Interviewer: This site on a NADAR domain-containing protein from Gammaproteobacteria mixes greasy methionines, leucines and prolines with amides and charges, across helices, strands and loops. How does a nanobody cover the first kind without stranding the second away from water?

The target sequence: MFEHDLTLEKAYHFARFDGDHLLSTASDHPILLEAQTWRTVEHYYQAHIAGSPKWVAAIVDAKSAKDAYAINKPWYRFHKKGWRSERRVLMTRALYTKVQMYPEVLQALMETEELMVIETSAYDHYWGIGRDQRGDNMLGKIWMDIRRKMTEKNSESQAPS

The starting nanobody: QVQLQESGGGLVQPGGSLRLSCAASGSSFTVLFMGWYRQAPGKQREPVAISDGEGTTWYAEPVKGRFTISRDNAQNKVYLQMNSLKPEDTAVYYCWLRSEDDVFASWGQGTQVTVSS

Predicted structure:
């Protein structure tokens, strides 16, 4: 608890659904994946965890990331079988694609340097840190993993040959 | 390292057309994405059109229906056909390319497009 609080004071924060934030899943940065254009990272993610083609179609047509998220929210709209085991890979693929497509997103990520990256959701204990600061912060962890991969790749490309 | 060279910019009246081209050269590389960004005076550089290596395309909303990105894989060229040009399309247009091997995208020097009566 105490060490966690100190880490948060020196951390880089973002919100999953802040469409103005370059590291959010909601920003207006469509991604090209699977021979298709997805309006946001969130649209890709929600479509891939949806339990039926009807909900996938509705998610693809959603006007915003929040609308896409809302389509899967009702309890009677069961998610795809095994979705919990796939969700990290799906989100990683989408965020990595976003980084590859948009130089401004890569720049924003690299400018976080070595800071802990934290998603500030009050209520999502998997993707964010949660109100009690005990969440998994998986979005932040994915960003830090991508940052590490890009830093390592940059070091390799700087080597003389 | 990929090098990019744009051409085809210039001065055009509102409603006119221009065709930008971008030639990519350098060592062997795998293209992940390529396309066009633009930067108007006093504004940030913004994406205009993006294509992946398999022909899937995306267009920014202000240009959708007016601009068309296309690609000549044999000559390693990408084009931007710009129709029904408006004064707000005035900007420096940059070709860019994201290869599998590079951390950072490659950028051309830019070509000025000016739409003015």
């Amino acid at each position: 608890m105490f060490e966690h609080d100190l880490t948060l004071e020196k951390a880089y924060h973002f919100a999953r659904f802040d469409g103005d934030h370059l590291l959010s899943t909601a920003s207006d940065h469509p991604i090209l994946l699977e021979a298709q254009t997805w309006r946001t990272v969130e649209h890709y993610y929600q479509a891939h965890i949806a339990g039926s083609p009807k909900w996938v179609a509705a998610i693809v047509d959603a006007k915003s990331a929040k609308d896409a998220y809302a389509i899967n929210k009702p309890w009677y709209r069961f998610h795809k079988k095994g979705w919990r085991s796939e969700r990290r890979v799906l989100m990683t693929r989408a965020l990595y694609t976003k980084v590859q497509m948009y130089p401004e997103v890569l720049q924003a990520l690299m400018e976080t340097e070595e800071l802990m990256v934290i998603e500030t959701s009050a209520y999502d204990h998997y993707w964010g840190i949660g109100r009690d600061q005990r969440g998994d912060n998986m979005l932040g962890k994915i960003w830090m993993d991508i940052r590490r991969k890009m830093t390592e790749k940059n070091s390799e490309s700087q080597a003389p040959s | 390292q990929v090098q990019l060279q744009e051409s085809g910019g210039g001065l055009v009246q509102p409603g006119g057309s221009l065709r930008l081209s971008c030639a990519a050269s350098g060592s062997s590389f795998t293209v992940l994405f390529m396309g066009w960004y633009r930067q108007a005076p006093g504004k940030q550089r913004e994406p205009v059109a993006i294509s992946d290596g398999e022909g899937t395309t995306w267009y920014a909303e202000p240009v959708k229906g007016r601009f068309t990105i296309s690609r000549d894989n044999a000559q390693n060229k990408v084009y931007l056909q710009m129709n029904s040009l408006k004064p707000e399309d005035t900007a420096v247009y940059y070709c860019w390319l994201r290869s599998e091997d590079d951390v950072f995208a490659s950028w051309g020097q830019g070509t000025q497009v000016t739409v003015s009566s």

Designer: We can compare mutants, bearing in mind that every structure and every effect on binding is computed rather than measured. Numbering runs sequentially along each chain, without an antibody scheme.

Interviewer: What happens with threonine in place of Phe33, in the binder's CDR1?

Designer: A large predicted loss. The phenyl ring rests against target Gln100 and Met101, and the mutant has no reliable placement. A short, branched side chain probably cannot cover that helical surface.

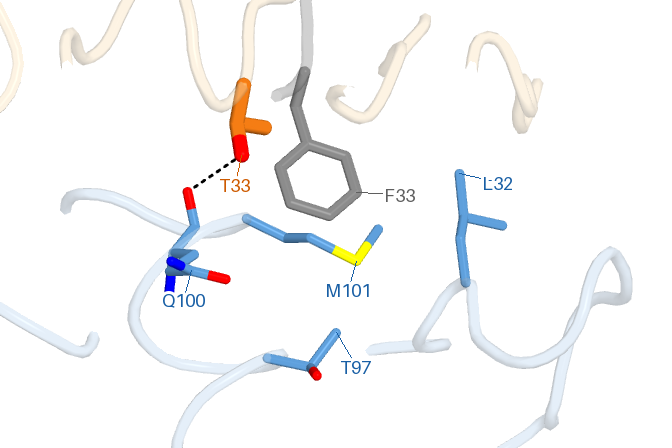
Threonine in place of Phe33, with the old side chain gray, the new one orange, and target residues including Gln100 and Met101 blue. Throughout, dashed lines are the polar contacts of just the one model drawn; the text follows the consensus of the predictions, so the two can differ.

Interviewer: And histidine in place of Phe33?

Designer: It ranks about the same, so phenylalanine stays. Histidine keeps target Met101 but gives up Gln100, with some contacts shifting elsewhere. Set beside threonine, this suggests that a flat ring matters, even a fairly polar one.

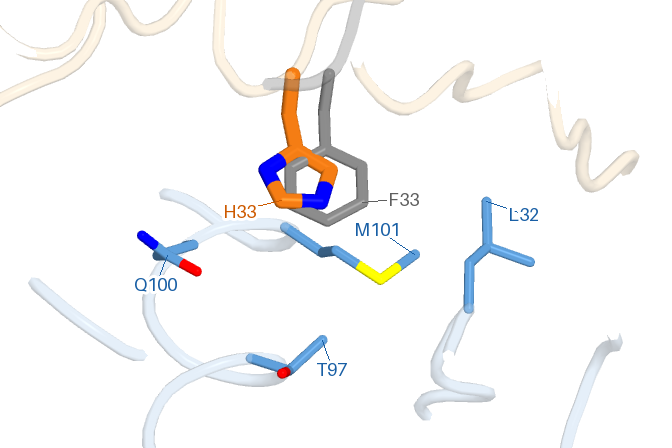
Histidine in place of Phe33, beside target Gln100 and Met101.

Interviewer: In CDR3, what about lysine in place of Arg98?

Designer: Predicted binding is stronger, making this the working design. Both residues lie against target Gln100 and put positive charge near target Lys153. Binder Trp96 gains target Pro103 while binder Thr56 loses target Ala35, so the contacts offer no clear explanation.

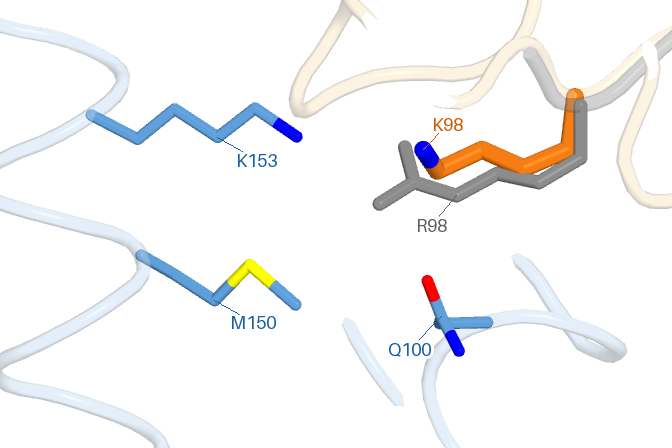
Lysine in place of Arg98, near target Gln100, Met150 and Lys153.

Interviewer: Arginine in place of Thr57, with isoleucine in place of Val103?

Designer: That mutant ranks worse. Thr57, in CDR2, makes a backbone hydrogen bond to Thr37 on a target strand, whereas arginine only grazes target Leu32 and Thr37. In CDR3, isoleucine keeps valine's contacts with target Met150, Lys153 and Asn154. The missing bond is a plausible cause, though neither change is isolated.

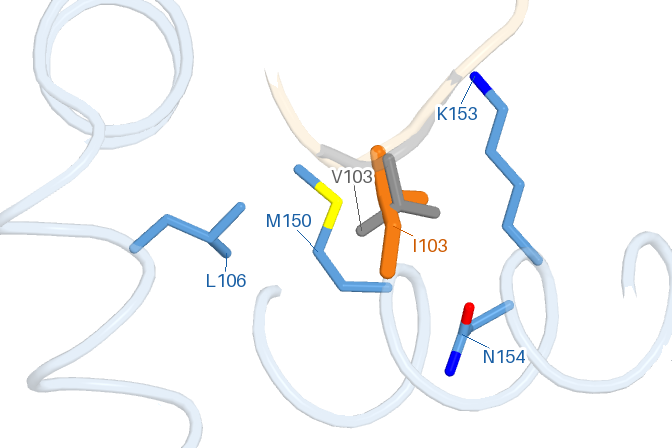
Isoleucine in place of Val103, beside target Met150, Lys153 and Asn154.

Interviewer: How about arginine in place of Thr56 and glycine in place of Phe104?

Designer: Far inferior by the score, with no dependable binding arrangement. Thr56 normally meets target Gln36, and Phe104 meets target Leu106. Glycine removes a hydrophobic ring and may loosen CDR3, while arginine adds bulk and charge. Either could hurt.

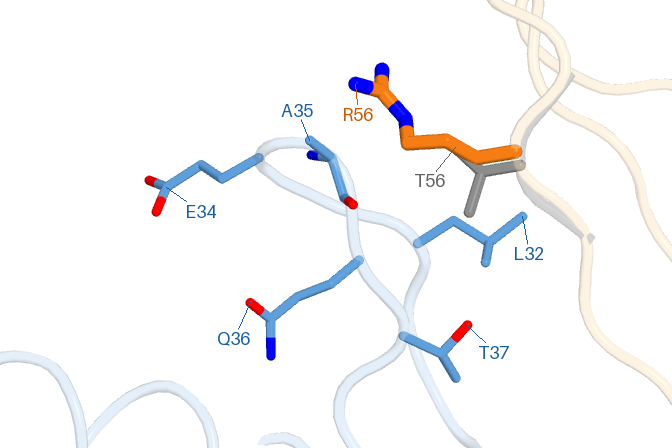
Arginine in place of Thr56, near target Ala35, Gln36 and Thr37.

Interviewer: Asparagine in place of Phe33, plus methionine in place of Thr57?

Designer: Predicted binding is much weaker, and the nanobody's position becomes uncertain. The pair removes the ring covering target Gln100 and Met101 and may also disturb the backbone bond to target Thr37.

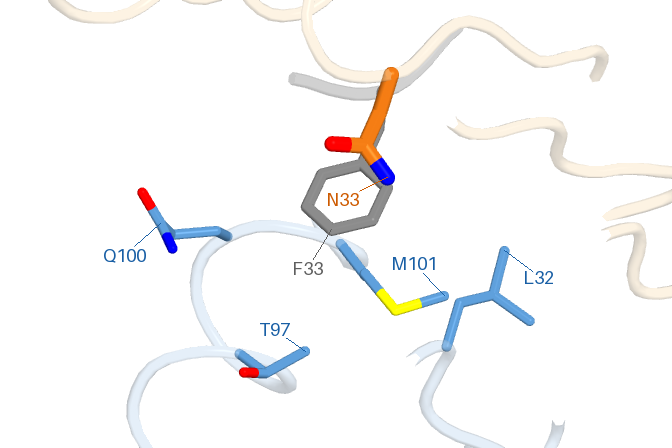
Asparagine in place of Phe33, overlaid on the earlier pose near target Gln100 and Met101.

Interviewer: What does glutamine in place of both Phe33 and Val103 do?

Designer: It ranks far worse, and no convincing complex emerges. The original residues lean on target Met101 and Met150, respectively. Amides are costly to bury without hydrogen-bond partners, so they may suit those methionines poorly.

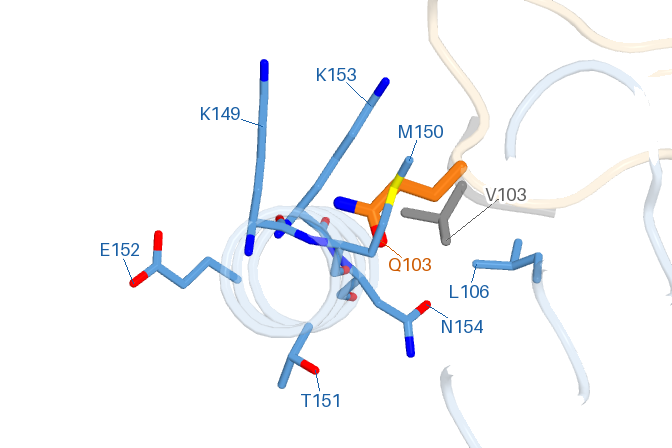
Glutamine in place of Val103, overlaid on the earlier pose near target Met150, Lys153 and Asn154.

Interviewer: Leucine in place of Phe33, with proline in place of Asp102?

Designer: A large predicted loss, leaving no trustworthy pose. Leucine is greasy but offers target Met101 no flat face. Asp102 only brushes target Lys153, yet proline there could bend CDR3. Their effects cannot be separated.

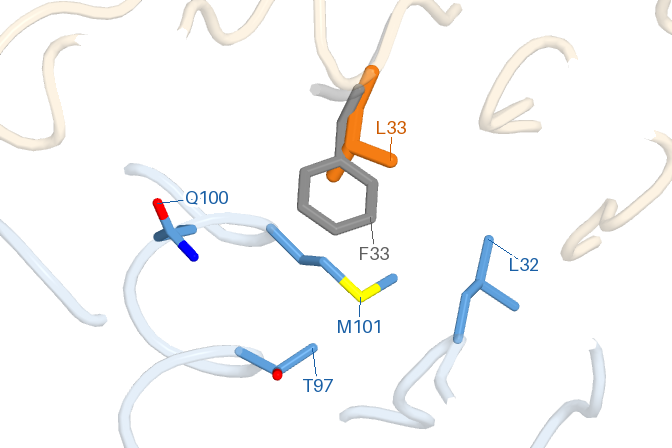
Leucine in place of Phe33, overlaid on the earlier pose near target Gln100 and Met101.

Interviewer: And glutamate in place of Phe33, with tryptophan in place of Ile50?

Designer: This ranks far worse and cannot be placed reliably. Phe33 and CDR2's Ile50 share target Met101, and Ile50 also touches target Tyr102. Burying a charge while crowding the same patch with a large ring could explain it.

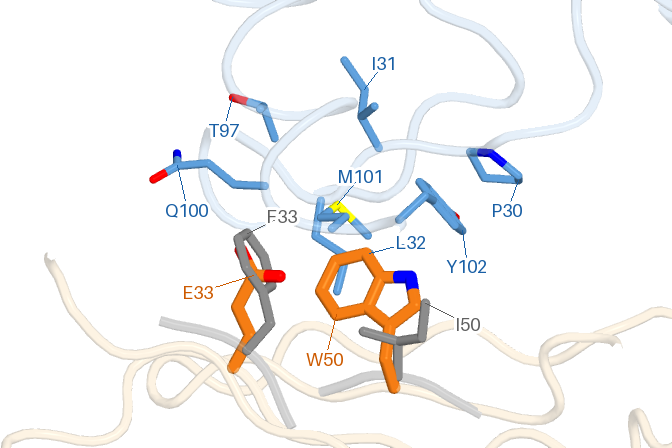
Glutamate in place of Phe33 and tryptophan in place of Ile50, overlaid on the earlier pose near target Met101 and Tyr102.

Interviewer: What about leucine in place of Asp102 and tryptophan in place of Phe104?

Designer: A predicted gain, and both enter the working design. Where phenylalanine reaches only target Leu106, tryptophan spreads across Leu106, Gln107 and Met110. Leucine, like aspartate, hardly meets target Lys153. Broader coverage of the helix is the likelier reason, although leucine may contribute.

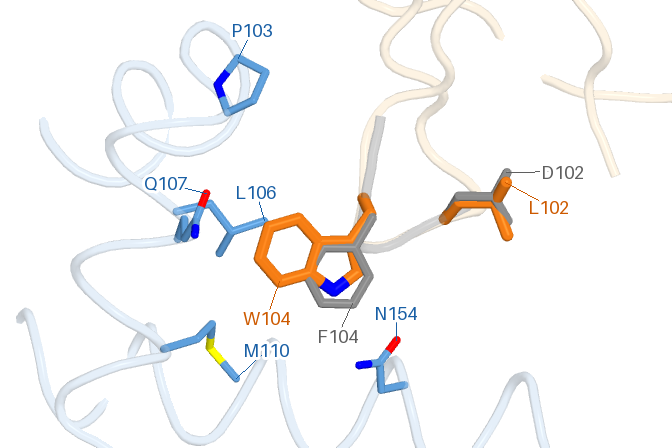
Leucine in place of Asp102 and tryptophan in place of Phe104, with target Leu106, Gln107 and Met110.

Interviewer: Threonine in place of the binder's Leu32, with leucine in place of Phe33?

Designer: Predicted binding is weaker. Threonine loses a faint contact with target Gln100. Leucine at 33 holds target Gln100 and Met101 but misses target Leu32, which phenylalanine now reaches. A new hydrogen bond from binder Lys98 to target Gln100 apparently does not compensate.

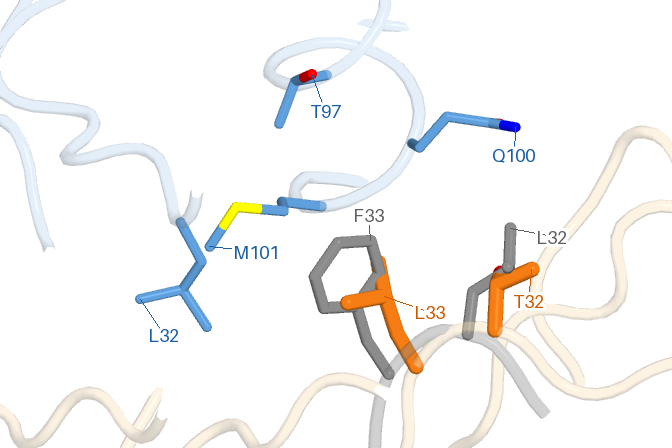
Threonine in place of binder Leu32 and leucine in place of Phe33, near target Leu32, Gln100 and Met101.

Interviewer: Glutamine in place of Lys98, and phenylalanine in place of Trp104?

Designer: The mutant is far inferior by the score and finds no settled pose. Glutamine removes a like charge near target Lys153 but may alter packing against target Gln100. The smaller ring presumably surrenders target Gln107 and Met110. Any relief of repulsion seems outweighed.

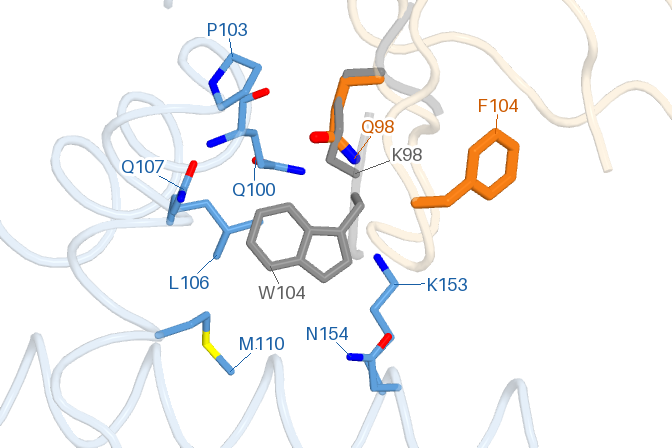
Glutamine in place of Lys98 and phenylalanine in place of Trp104, overlaid on the earlier pose near target Gln100, Leu106 and Lys153.

Interviewer: How does isoleucine in place of Phe33 fare with methionine in place of Glu100?

Designer: It ranks far worse, with the complex left uncertain. The ring over target Leu32, Gln100 and Met101 is gone. Binder Glu100 makes a backbone hydrogen bond to target Lys153, which methionine could upset by reshaping CDR3.

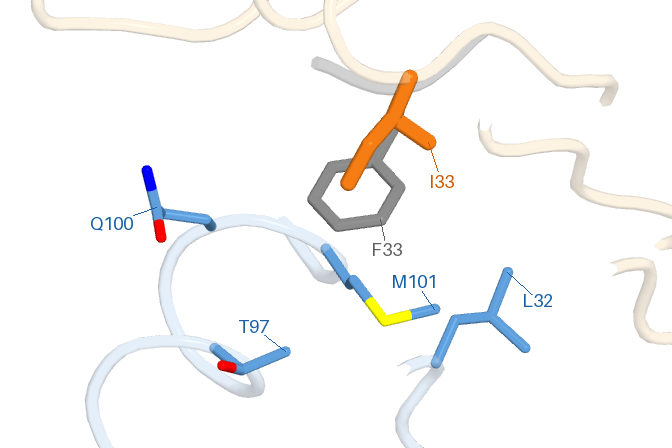
Isoleucine in place of Phe33, overlaid on the earlier pose near target Leu32, Gln100 and Met101.

Interviewer: Valine in place of Trp58, with glycine in place of Asp101?

Designer: Superior by the score, so the working design takes both. In CDR2, valine keeps tryptophan's contact with target Pro30 and adds target Leu32. Glycine, like aspartate, just skims target Lys153, and binder Tyr37 now packs against target Glu104. A compact side chain may seat better, or glycine may relax CDR3.

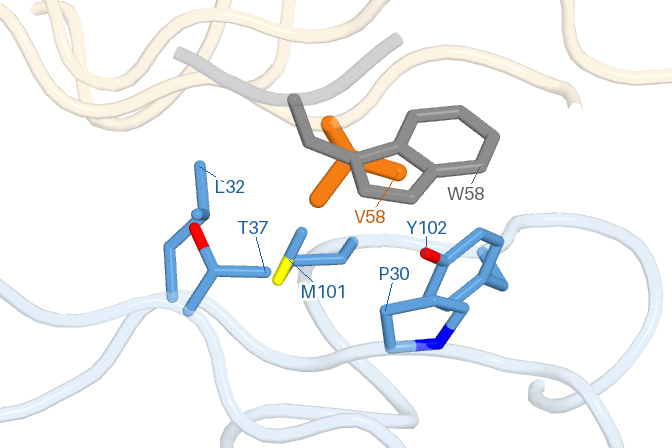
Valine in place of Trp58, beside target Pro30 and Leu32.

Interviewer: What about valine in place of Phe33 and proline in place of Val103?

Designer: Predicted binding is much weaker. Valine loses target Leu32 and Met101 and scarcely reaches Gln100. Proline retains target Met150, Lys153 and Asn154, but binder Glu100 loses its backbone bond, while Trp104 gains a hydrogen bond to target Asn154. Both lost packing and a constrained loop could contribute.

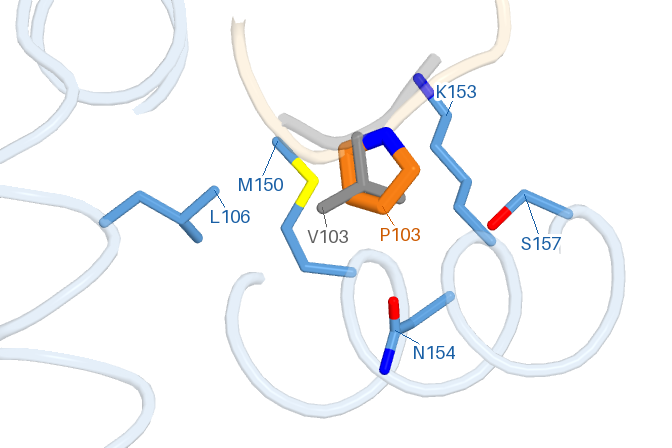
Proline in place of Val103, beside target Met150, Lys153 and Asn154.

Interviewer: Isoleucine in place of the binder's Leu32, plus phenylalanine in place of Asp52?

Designer: A large predicted loss. Position 32 still grazes target Gln100, and position 52, in CDR2, still meets target Leu32. However, binder Phe33, Thr56 and Lys98 lose target Leu32, Gln36 and Gln100, respectively, although binder Ala105 picks up target Pro103. The added ring may displace its neighbors.

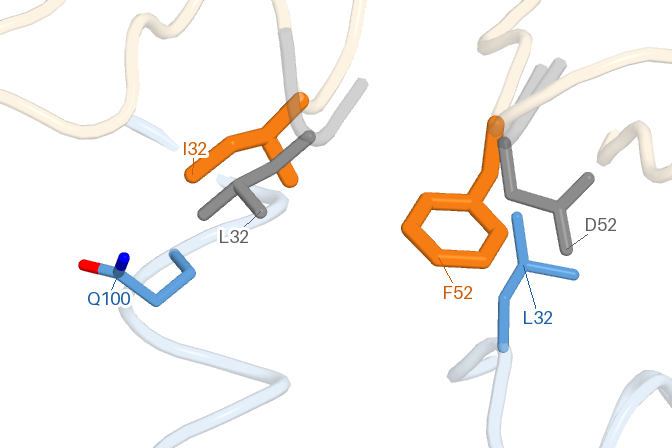
Isoleucine in place of binder Leu32 and phenylalanine in place of Asp52, with target Leu32 and Gln100.

Interviewer: And tyrosine in place of Asp52?

Designer: It ranks far worse. Tyrosine touches target Leu32 and adds Met101, but binder Phe33 loses the former and Ile50 the latter, while Thr56 leaves target Gln36. This single change supports the idea that a ring here crowds out existing packing.

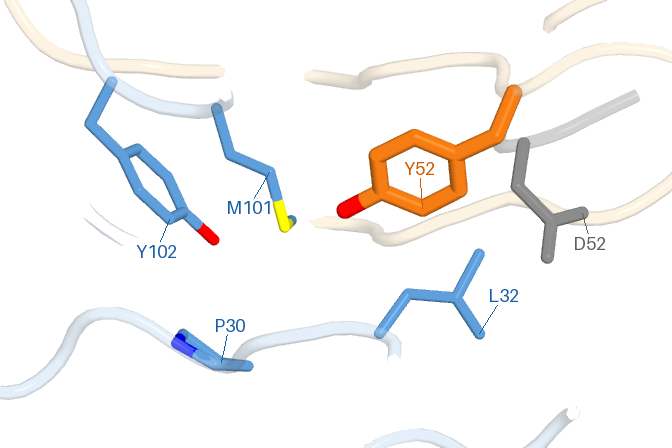
Tyrosine in place of Asp52, beside target Leu32 and Met101.

Interviewer: Which design comes out best overall?

Designer: The one carrying Lys98, Leu102, Trp104, Val58 and Gly101. It ranks far better than the start, with a confidently predicted interface.

Its sequence: QVQLQESGGGLVQPGGSLRLSCAASGSSFTVLFMGWYRQAPGKQREPVAISDGEGTTVYAEPVKGRFTISRDNAQNKVYLQMNSLKPEDTAVYYCWLKSEGLVWASWGQGTQVTVSS

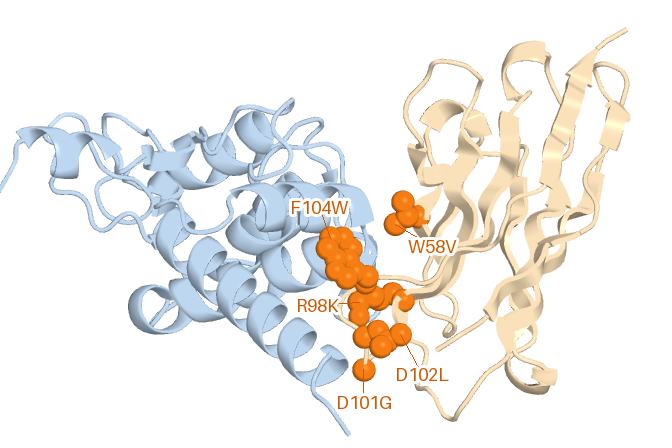
The whole complex, target pale blue and binder pale orange, with side chains that differ from the start as orange spheres.

Interviewer: So what does this target want from a binder?

Designer: The predictions favor a flat ring at binder position 33 over target Met101: phenylalanine, with histidine comparable in the starting design. Around it they favor nonaromatic Ile50, small Asp52 and compact Val58. In CDR3 they favor lysine over arginine at 98, valine at 103 against target Met150, and broad Trp104 across target Leu106, Gln107 and Met110. Val58 shares its credit with Gly101, and Trp104 with Leu102.

The best model also keeps the backbone bonds from binder Thr57 and Glu100, and the untested contacts of binder Tyr37, Pro47, Trp96 and Trp107 along target residues 101 to 104. The predictions disfavor losing the ring at 33 or adding one at 52. On the evidence of paired changes only, they also caution against shrinking 104, enlarging 50, or putting glutamine or proline at 103.